# Editing a nanobody against ribonuclease VapC

Target, the bacterial ribonuclease VapC: MSEGFVADSSVGVAWAVPAQASAAADELLDRMAAGTPLVVPALWPFEVANSLLVLLRRKKLLAAERDRAIAALARLPLVVDDDGPRLALGTISELAAEHGLSVYDATYLELAVRRKLPLASRDEALRKAAQRCHVKLLL

Starting binder, a nanobody: QVQLAESGGGLVQPGGSLRLSCSASGGLLYSGVNGWYRQAPGKQRELVASILYFRRIVTNYADSVKGRFTISRDNVEKRVYLEMNNLKPEDTAVYYCNAGYFYKQYWGQGTQVTVSS

The predicted pose of the binder on its target:
Amino acid sequence: MSEGFVADSSVGVAWAVPAQASAAADELLDRMAAGTPLVVPALWPFEVANSLLVLLRRKKLLAAERDRAIAALARLPLVVDDDGPRLALGTISELAAEHGLSVYDATYLELAVRRKLPLASRDEALRKAAQRCHVKLLL
Amino acid sequence: QVQLAESGGGLVQPGGSLRLSCSASGGLLYSGVNGWYRQAPGKQRELVASILYFRRIVTNYADSVKGRFTISRDNVEKRVYLEMNNLKPEDTAVYYCNAGYFYKQYWGQGTQVTVSS
């Protein structure tokens, strides 16, 4: 996996929130520590931040736990892809419509296809769309 | 603006030890050094040791340094250390610290480590 992987916000939550932890997500974190690039669209930090806020509002996360998760995620060695906005009203919108995805989810799929990278996600709809597009799933 | 400062390099005999230190300046309260890289003459820069901080501390080491080098972090002093023991001539290189902050990567200017008899 020296070439990298794409992950959506569900994986970021699994890394940063103990109640969401999984062995599969932890293995990816170990790969990032070993130098495997995590490639994300610019949208990713907004989605992760929102997921944490939702957990706080649903009383699934304490305020101190959220603060720690934000601090940890802010320090991730990310490779940010900036092409999403340029593609949002074209290729990404077409993928979203084709696969029944939100435009936000389709952004991750488009990135994985364009860069020929595997995708990590816990979202079933996105995972199924990735399979239809022959994108390798890491989780 | 983030500036990284490495220190602790020098000339040492084979089997010796050095402790590298990396600090960040410029008022960044939430950033830290993520790793140590090195570059020997005529070679590409390579990852030596990394440290990531989530539900647990995640560290990784290049195979060539496992058991001899230890990376650690001091959150109070905002420093990252590389303890290098049982140094070998092939460890001779310029060592760089690396830090991430708001999706930007920062590099120090490097510190020379020379292992020679």

The site combines nonpolar target residues (W15, A16, L29, A33, A34, A72, L73, L76, L78 and V80) with acidic D26 and D30 and basic R75. The binder initially meets it mostly through CDR2. Numbering runs sequentially along each chain, without an antibody scheme. All structures and binding effects here are computed and would need experiments to confirm them.

## Round 1: R55G

The binder's R55, in CDR2, hydrogen-bonds to the target's W15 backbone, packs against V17, P18 and A21, and forms a salt bridge with D26. Is R55G a predicted improvement or regression over the starting design?

A regression. No reliable pose emerges, plausibly because glycine removes the side chain's contacts and supplies nothing in return.

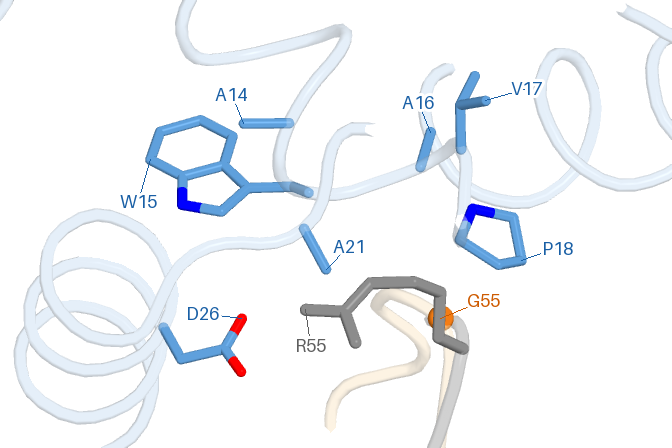
R55G overlaid on the earlier pose, with the old side chain gray, the new residue orange, and target residues including W15, P18 and D26 blue. Each close-up shows one of several predicted models, with close polar atoms joined by dashes; the text follows the consensus of the predictions, so the two can differ.

## Round 2: S50N

The binder's S50, in CDR2, hydrogen-bonds to the backbone of target A33. Would S50N be expected to raise or lower binding?

Lower it, most likely. The binder's placement becomes uncertain. Asparagine can also hydrogen-bond, but may be too long for this close approach.

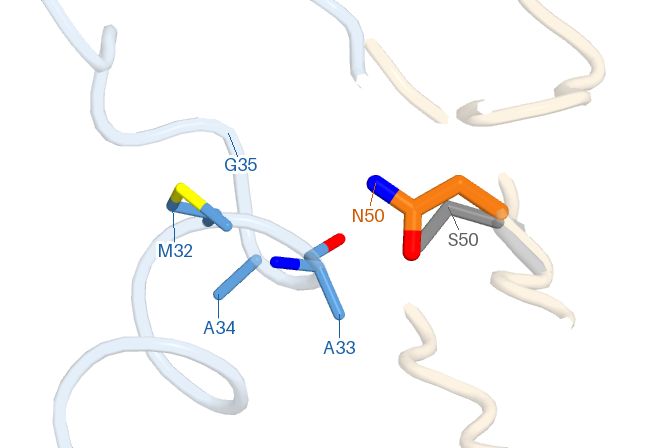
S50N overlaid on the earlier pose, near target M32, A33 and A34.

## Round 3: G32L+Y103V

The binder's G32, in CDR1, grazes target R75, while Y103, in CDR3, rests on target L78 and V80. How might G32L+Y103V affect complex formation?

It is predicted to be disfavoured, with no dependable pose. Leucine could crowd the loop, or valine could fall short of the target; the pair leaves the cause open.

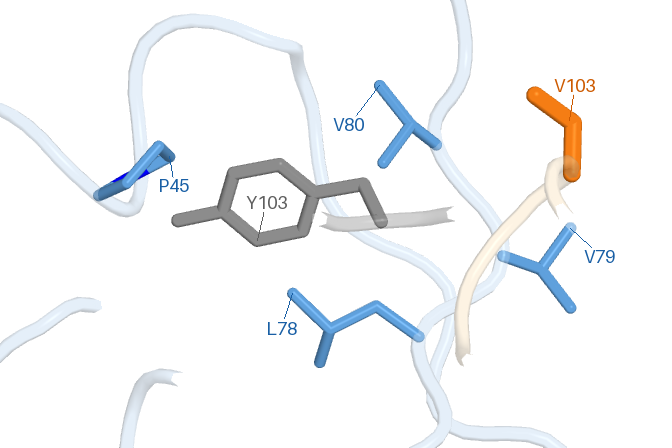
Y103V overlaid on the earlier pose, near target P45, L78 and V80.

## Round 4: V58S

The binder's V58, in CDR2, packs against the target's L29 and D30. Is V58S predicted to bind worse than the running best?

No, it is about equivalent. Serine hydrogen-bonds to target D30, which may offset the lost packing. The running best keeps valine.

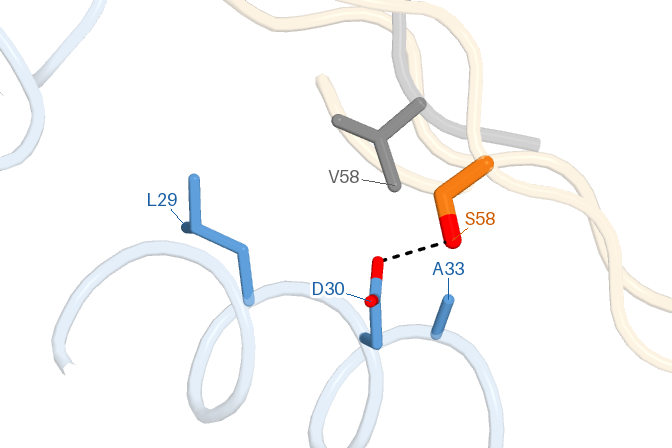
V58S beside target L29, D30 and A33.

## Round 5: Y53R

The binder's Y53, in CDR2, only brushes target A72 and R75. In modelled binding, is Y53R a step forward or back?

A step back, and no clear pose is found. Another positive charge near the target's R75 may be unwelcome.

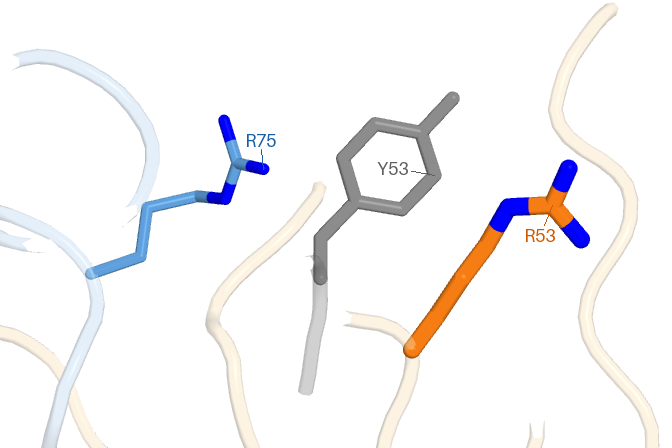
Y53R beside target R75.

## Round 6: Y30D

The binder's Y30, in CDR1, makes only marginal contact with target R75. Should Y30D be expected to strengthen or weaken binding?

Strengthen it, most likely, and this becomes the running best. The aspartate packs against target R75 and forms a salt bridge with it, while the binder's R73 no longer sits near that like charge. Binder R56 also gains a salt bridge to target D26. Better charge pairing probably explains the gain.

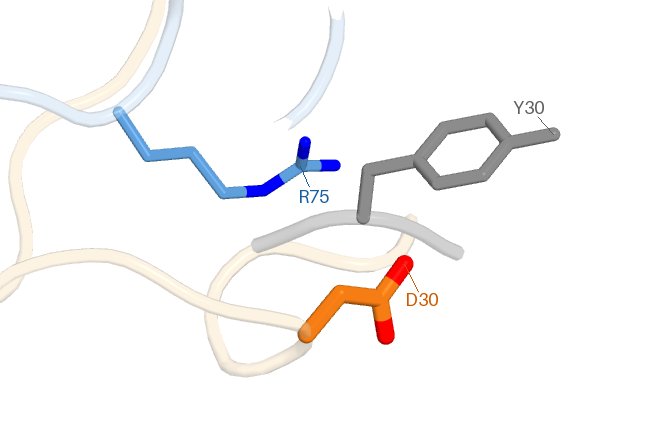
Y30D beside target R75, with the old binder overlaid on the new pose.

## Round 7: R55F

With Y30D in place, binder R55 still contacts the target's W15 backbone, P18 and D26. What does R55F do to predicted complex formation?

It strongly disfavours it, leaving no trustworthy pose. Phenylalanine cannot make arginine's polar bonds, and the nearby nonpolar patch around target W15 is already occupied by binder F54, so the ring may have nowhere useful to go.

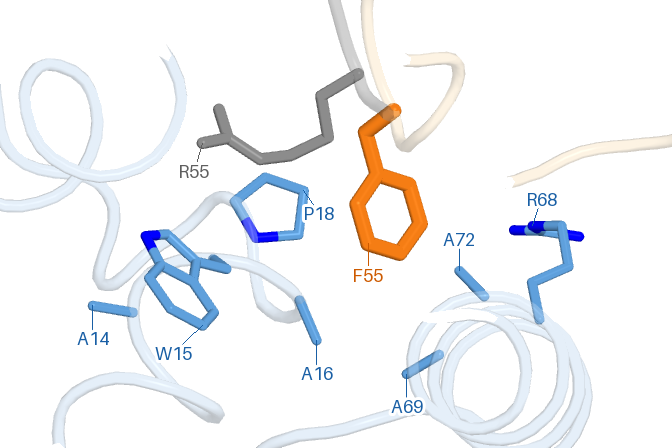
R55F near target W15, A16, P18 and A72.

## Round 8: G32S+R55L

Binder G32 lies at the edge of target R75, and binder R55 holds the same contacts with target W15, P18 and D26. Is G32S+R55L expected to bind worse than the running best?

Yes, and its pose is unresolved. Leucine gives up the salt bridge and serine may restrict CDR1, but their effects cannot be separated.

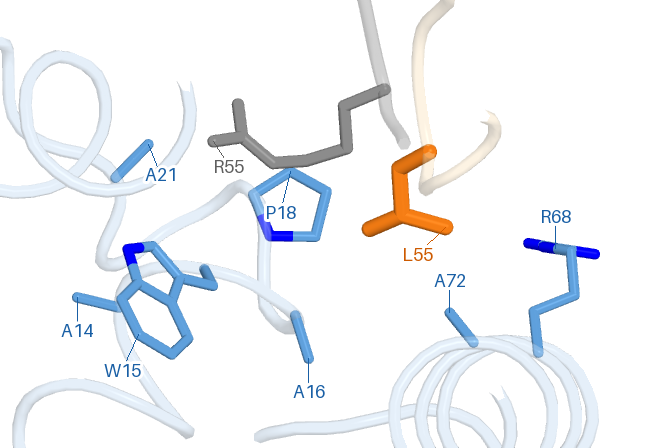
R55L near target W15, P18 and A21.

## Round 9: F54V

The binder's F54, in CDR2, covers target W15, A16, L29, A72 and L76. Is F54V a predicted improvement or regression?

An improvement, so the running best now carries Y30D+F54V. Valine keeps only target W15, A16 and A72. Elsewhere, binder N34, S50 and L52 gain packing on target P77, A33 and M32, respectively, while binder V33 loses its contacts. A smaller side chain may let the loops settle differently, though the contacts alone do not explain the gain.

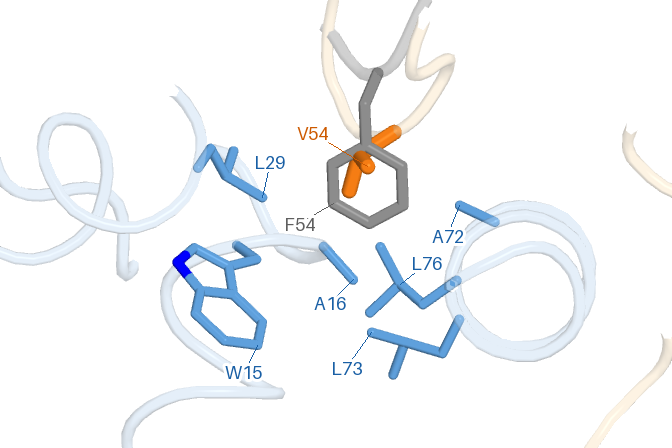
F54V among target W15, A16, L29, A72 and L76.

## Round 10: N34M+R55G

Binder N34, in CDR1, now packs against target P77, while binder R55 engages target W15, P18, A21 and D26. Would N34M+R55G be expected to raise or lower binding?

Lower it sharply, with no credible pose. R55G alone was unfavourable in round 1 and probably contributes again; methionine's share is unknown.

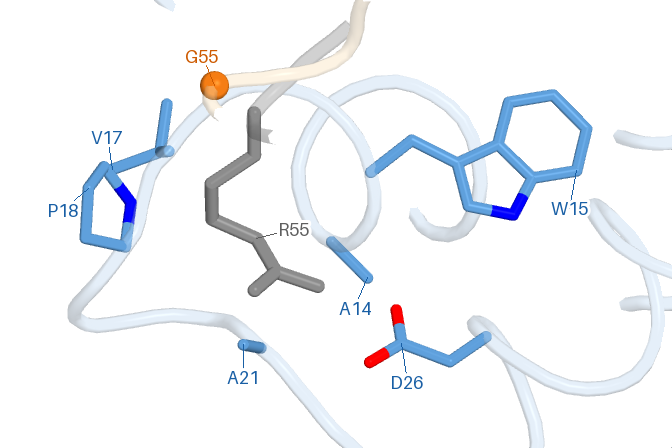
R55G overlaid on the earlier pose, near target W15, P18, A21 and D26.

## Round 11: V54I+V58L

Binder V54 touches target W15, A16 and A72, and binder V58 touches target L29. How does V54I+V58L bear on complex formation?

It is predicted to be strongly disfavoured. Isoleucine gains target L29 and L76 but loses A16, and leucine stays on L29. The packing that binder N34, S50 and L52 gained in round 9 disappears, suggesting that the combined bulk pushes neighbours out of place.

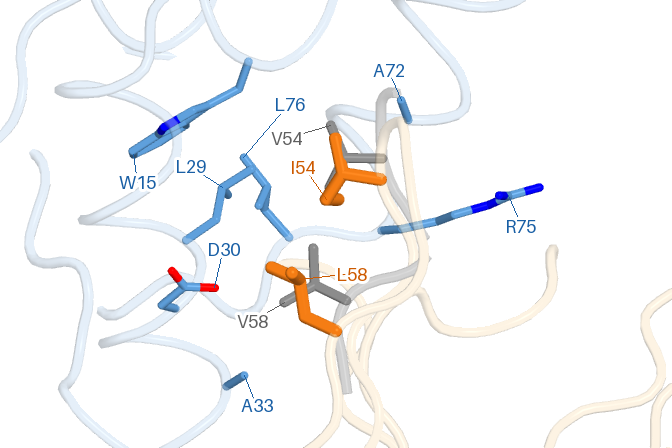
V54I+V58L near target W15, L29, A72 and L76.

## Round 12: G32Y+V54P

Binder G32 skims target R75, and binder V54 sits against target W15, A16 and A72. Is G32Y+V54P worse at binding in the model?

Yes, far worse, and no pose can be assigned with confidence. Tyrosine adds considerable bulk and proline constrains the backbone, so either might distort its loop.

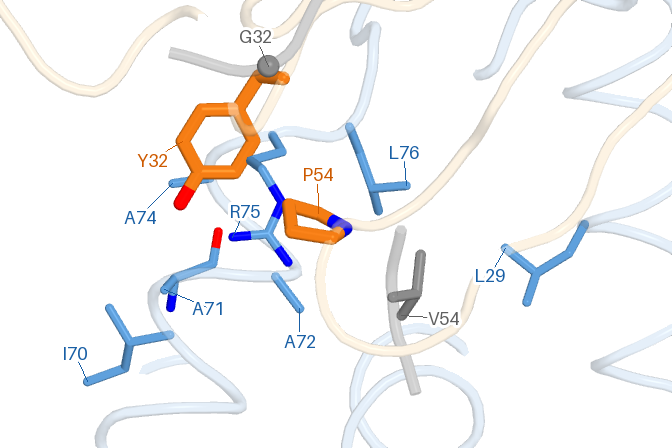
G32Y+V54P overlaid on the earlier pose, near target L29, A72, R75 and L76.

## Round 13: Y101K

The binder's Y101, in CDR3, has only a glancing contact with target A74. Does Y101K improve or set back predicted binding?

It sets it back. Lysine finds no lasting target contact. Binder F102 gains packing on target L78, but binder N34, S50 and Y103 each lose some. The tyrosine may help position its neighbours.

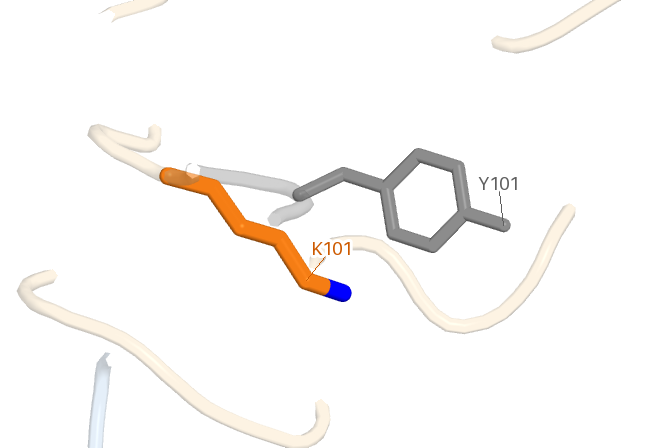
Y101K with the old binder overlaid on the new pose and no target residue near enough to draw.

## Round 14: L52G

The binder's L52, in CDR2, packs against target M32, A33 and P77. Would binding be expected to rise or fall with L52G?

Fall steeply, with no convincing pose. Glycine probably leaves a gap over this nonpolar surface and loosens the loop.

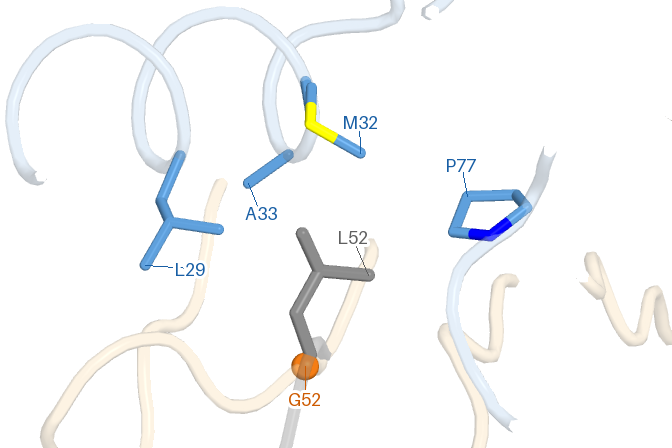
L52G overlaid on the earlier pose, near target M32, A33 and P77.

## Round 15: Y53W+V58L

Binder Y53 now packs against target R75 and makes a backbone hydrogen bond to it, while binder V58 rests on target L29. What is the predicted effect of Y53W+V58L on complex formation?

It is heavily disfavoured. Both new residues keep these contacts, but binder N34 and L52 lose target P77, and binder S50 loses packing on target A33. V58L is shared with round 11, which makes it a suspect, though it is never tested alone.

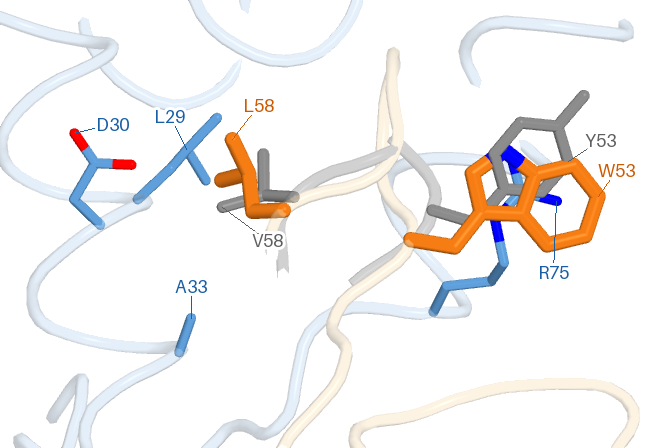
Y53W+V58L near target L29, D30, A33 and R75.

## Round 16: V33Y+R55F

Binder V33, in CDR1, has no persistent target contact, while binder R55 still engages target W15, P18, A21 and D26. Is V33Y+R55F predicted to bind worse than the running best?

No, it is better, and both edits are kept. The pose shifts: tyrosine packs against target A33 and P77, and phenylalanine covers target W15, A16, L29, A72, L73 and L76, the patch originally held by binder F54. Binder D30 and S31 gain backbone hydrogen bonds to target R75. F54V may have freed room that the ring lacked in round 7, although V33Y also differs, so neither new edit can take sole credit.

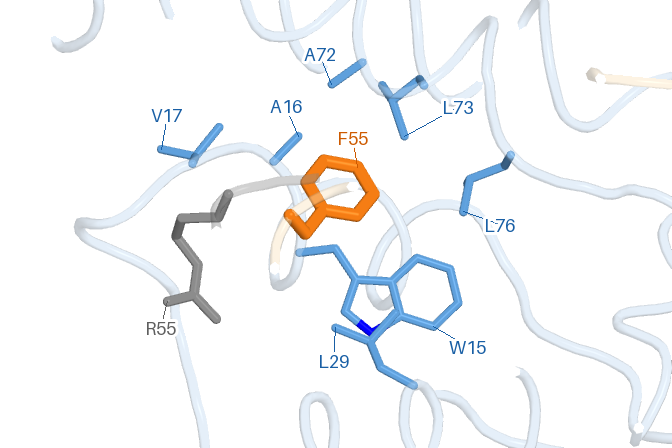
R55F among target W15, A16, L29, A72, L73 and L76.

## What the predictions favour

The best design carries Y30D+V33Y+F54V+R55F. It is predicted to bind far better than the start, with moderate confidence in its interface.

Final binder: QVQLAESGGGLVQPGGSLRLSCSASGGLLDSGYNGWYRQAPGKQRELVASILYVFRIVTNYADSVKGRFTISRDNVEKRVYLEMNNLKPEDTAVYYCNAGYFYKQYWGQGTQVTVSS

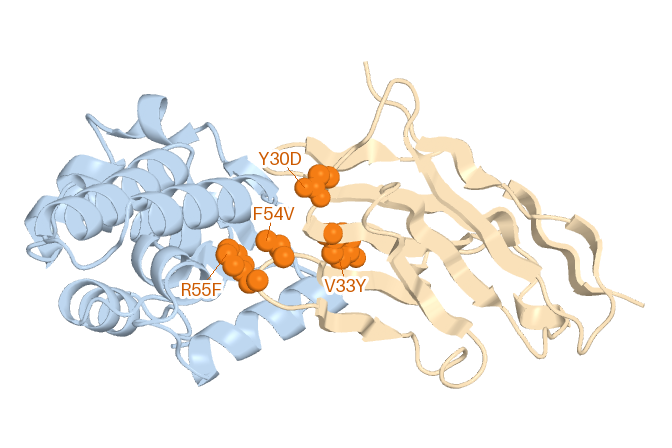
The final complex, with the target pale blue, the binder pale orange and side chains that differ from the start as orange spheres.

The predictions favour one aromatic ring in the target's patch around W15, L29 and L76, best supplied here by binder F55 alongside a small V54 and Y33. Target A33 and P77 suit nonpolar packing from binder L52 and Y33. In CDR3, the aromatic Y101, F102 and Y103 cover target R75, L78 and V80.

Opposite charges are favoured too: binder D30 pairs with target R75, and binder R56 with target D30. Binder residues 30 to 32 and 53 also hold target R75 through backbone hydrogen bonds, and a small S50 bonds to the target's A33 backbone. Binder position 58 tolerates valine or serine.

The results argue against arginine at binder position 53, lysine at 101, asparagine at 50, glycine at 52, and removing R55 without replacement packing. Enlarging binder G32 or V58 also looks risky, though those edits appear only in pairs.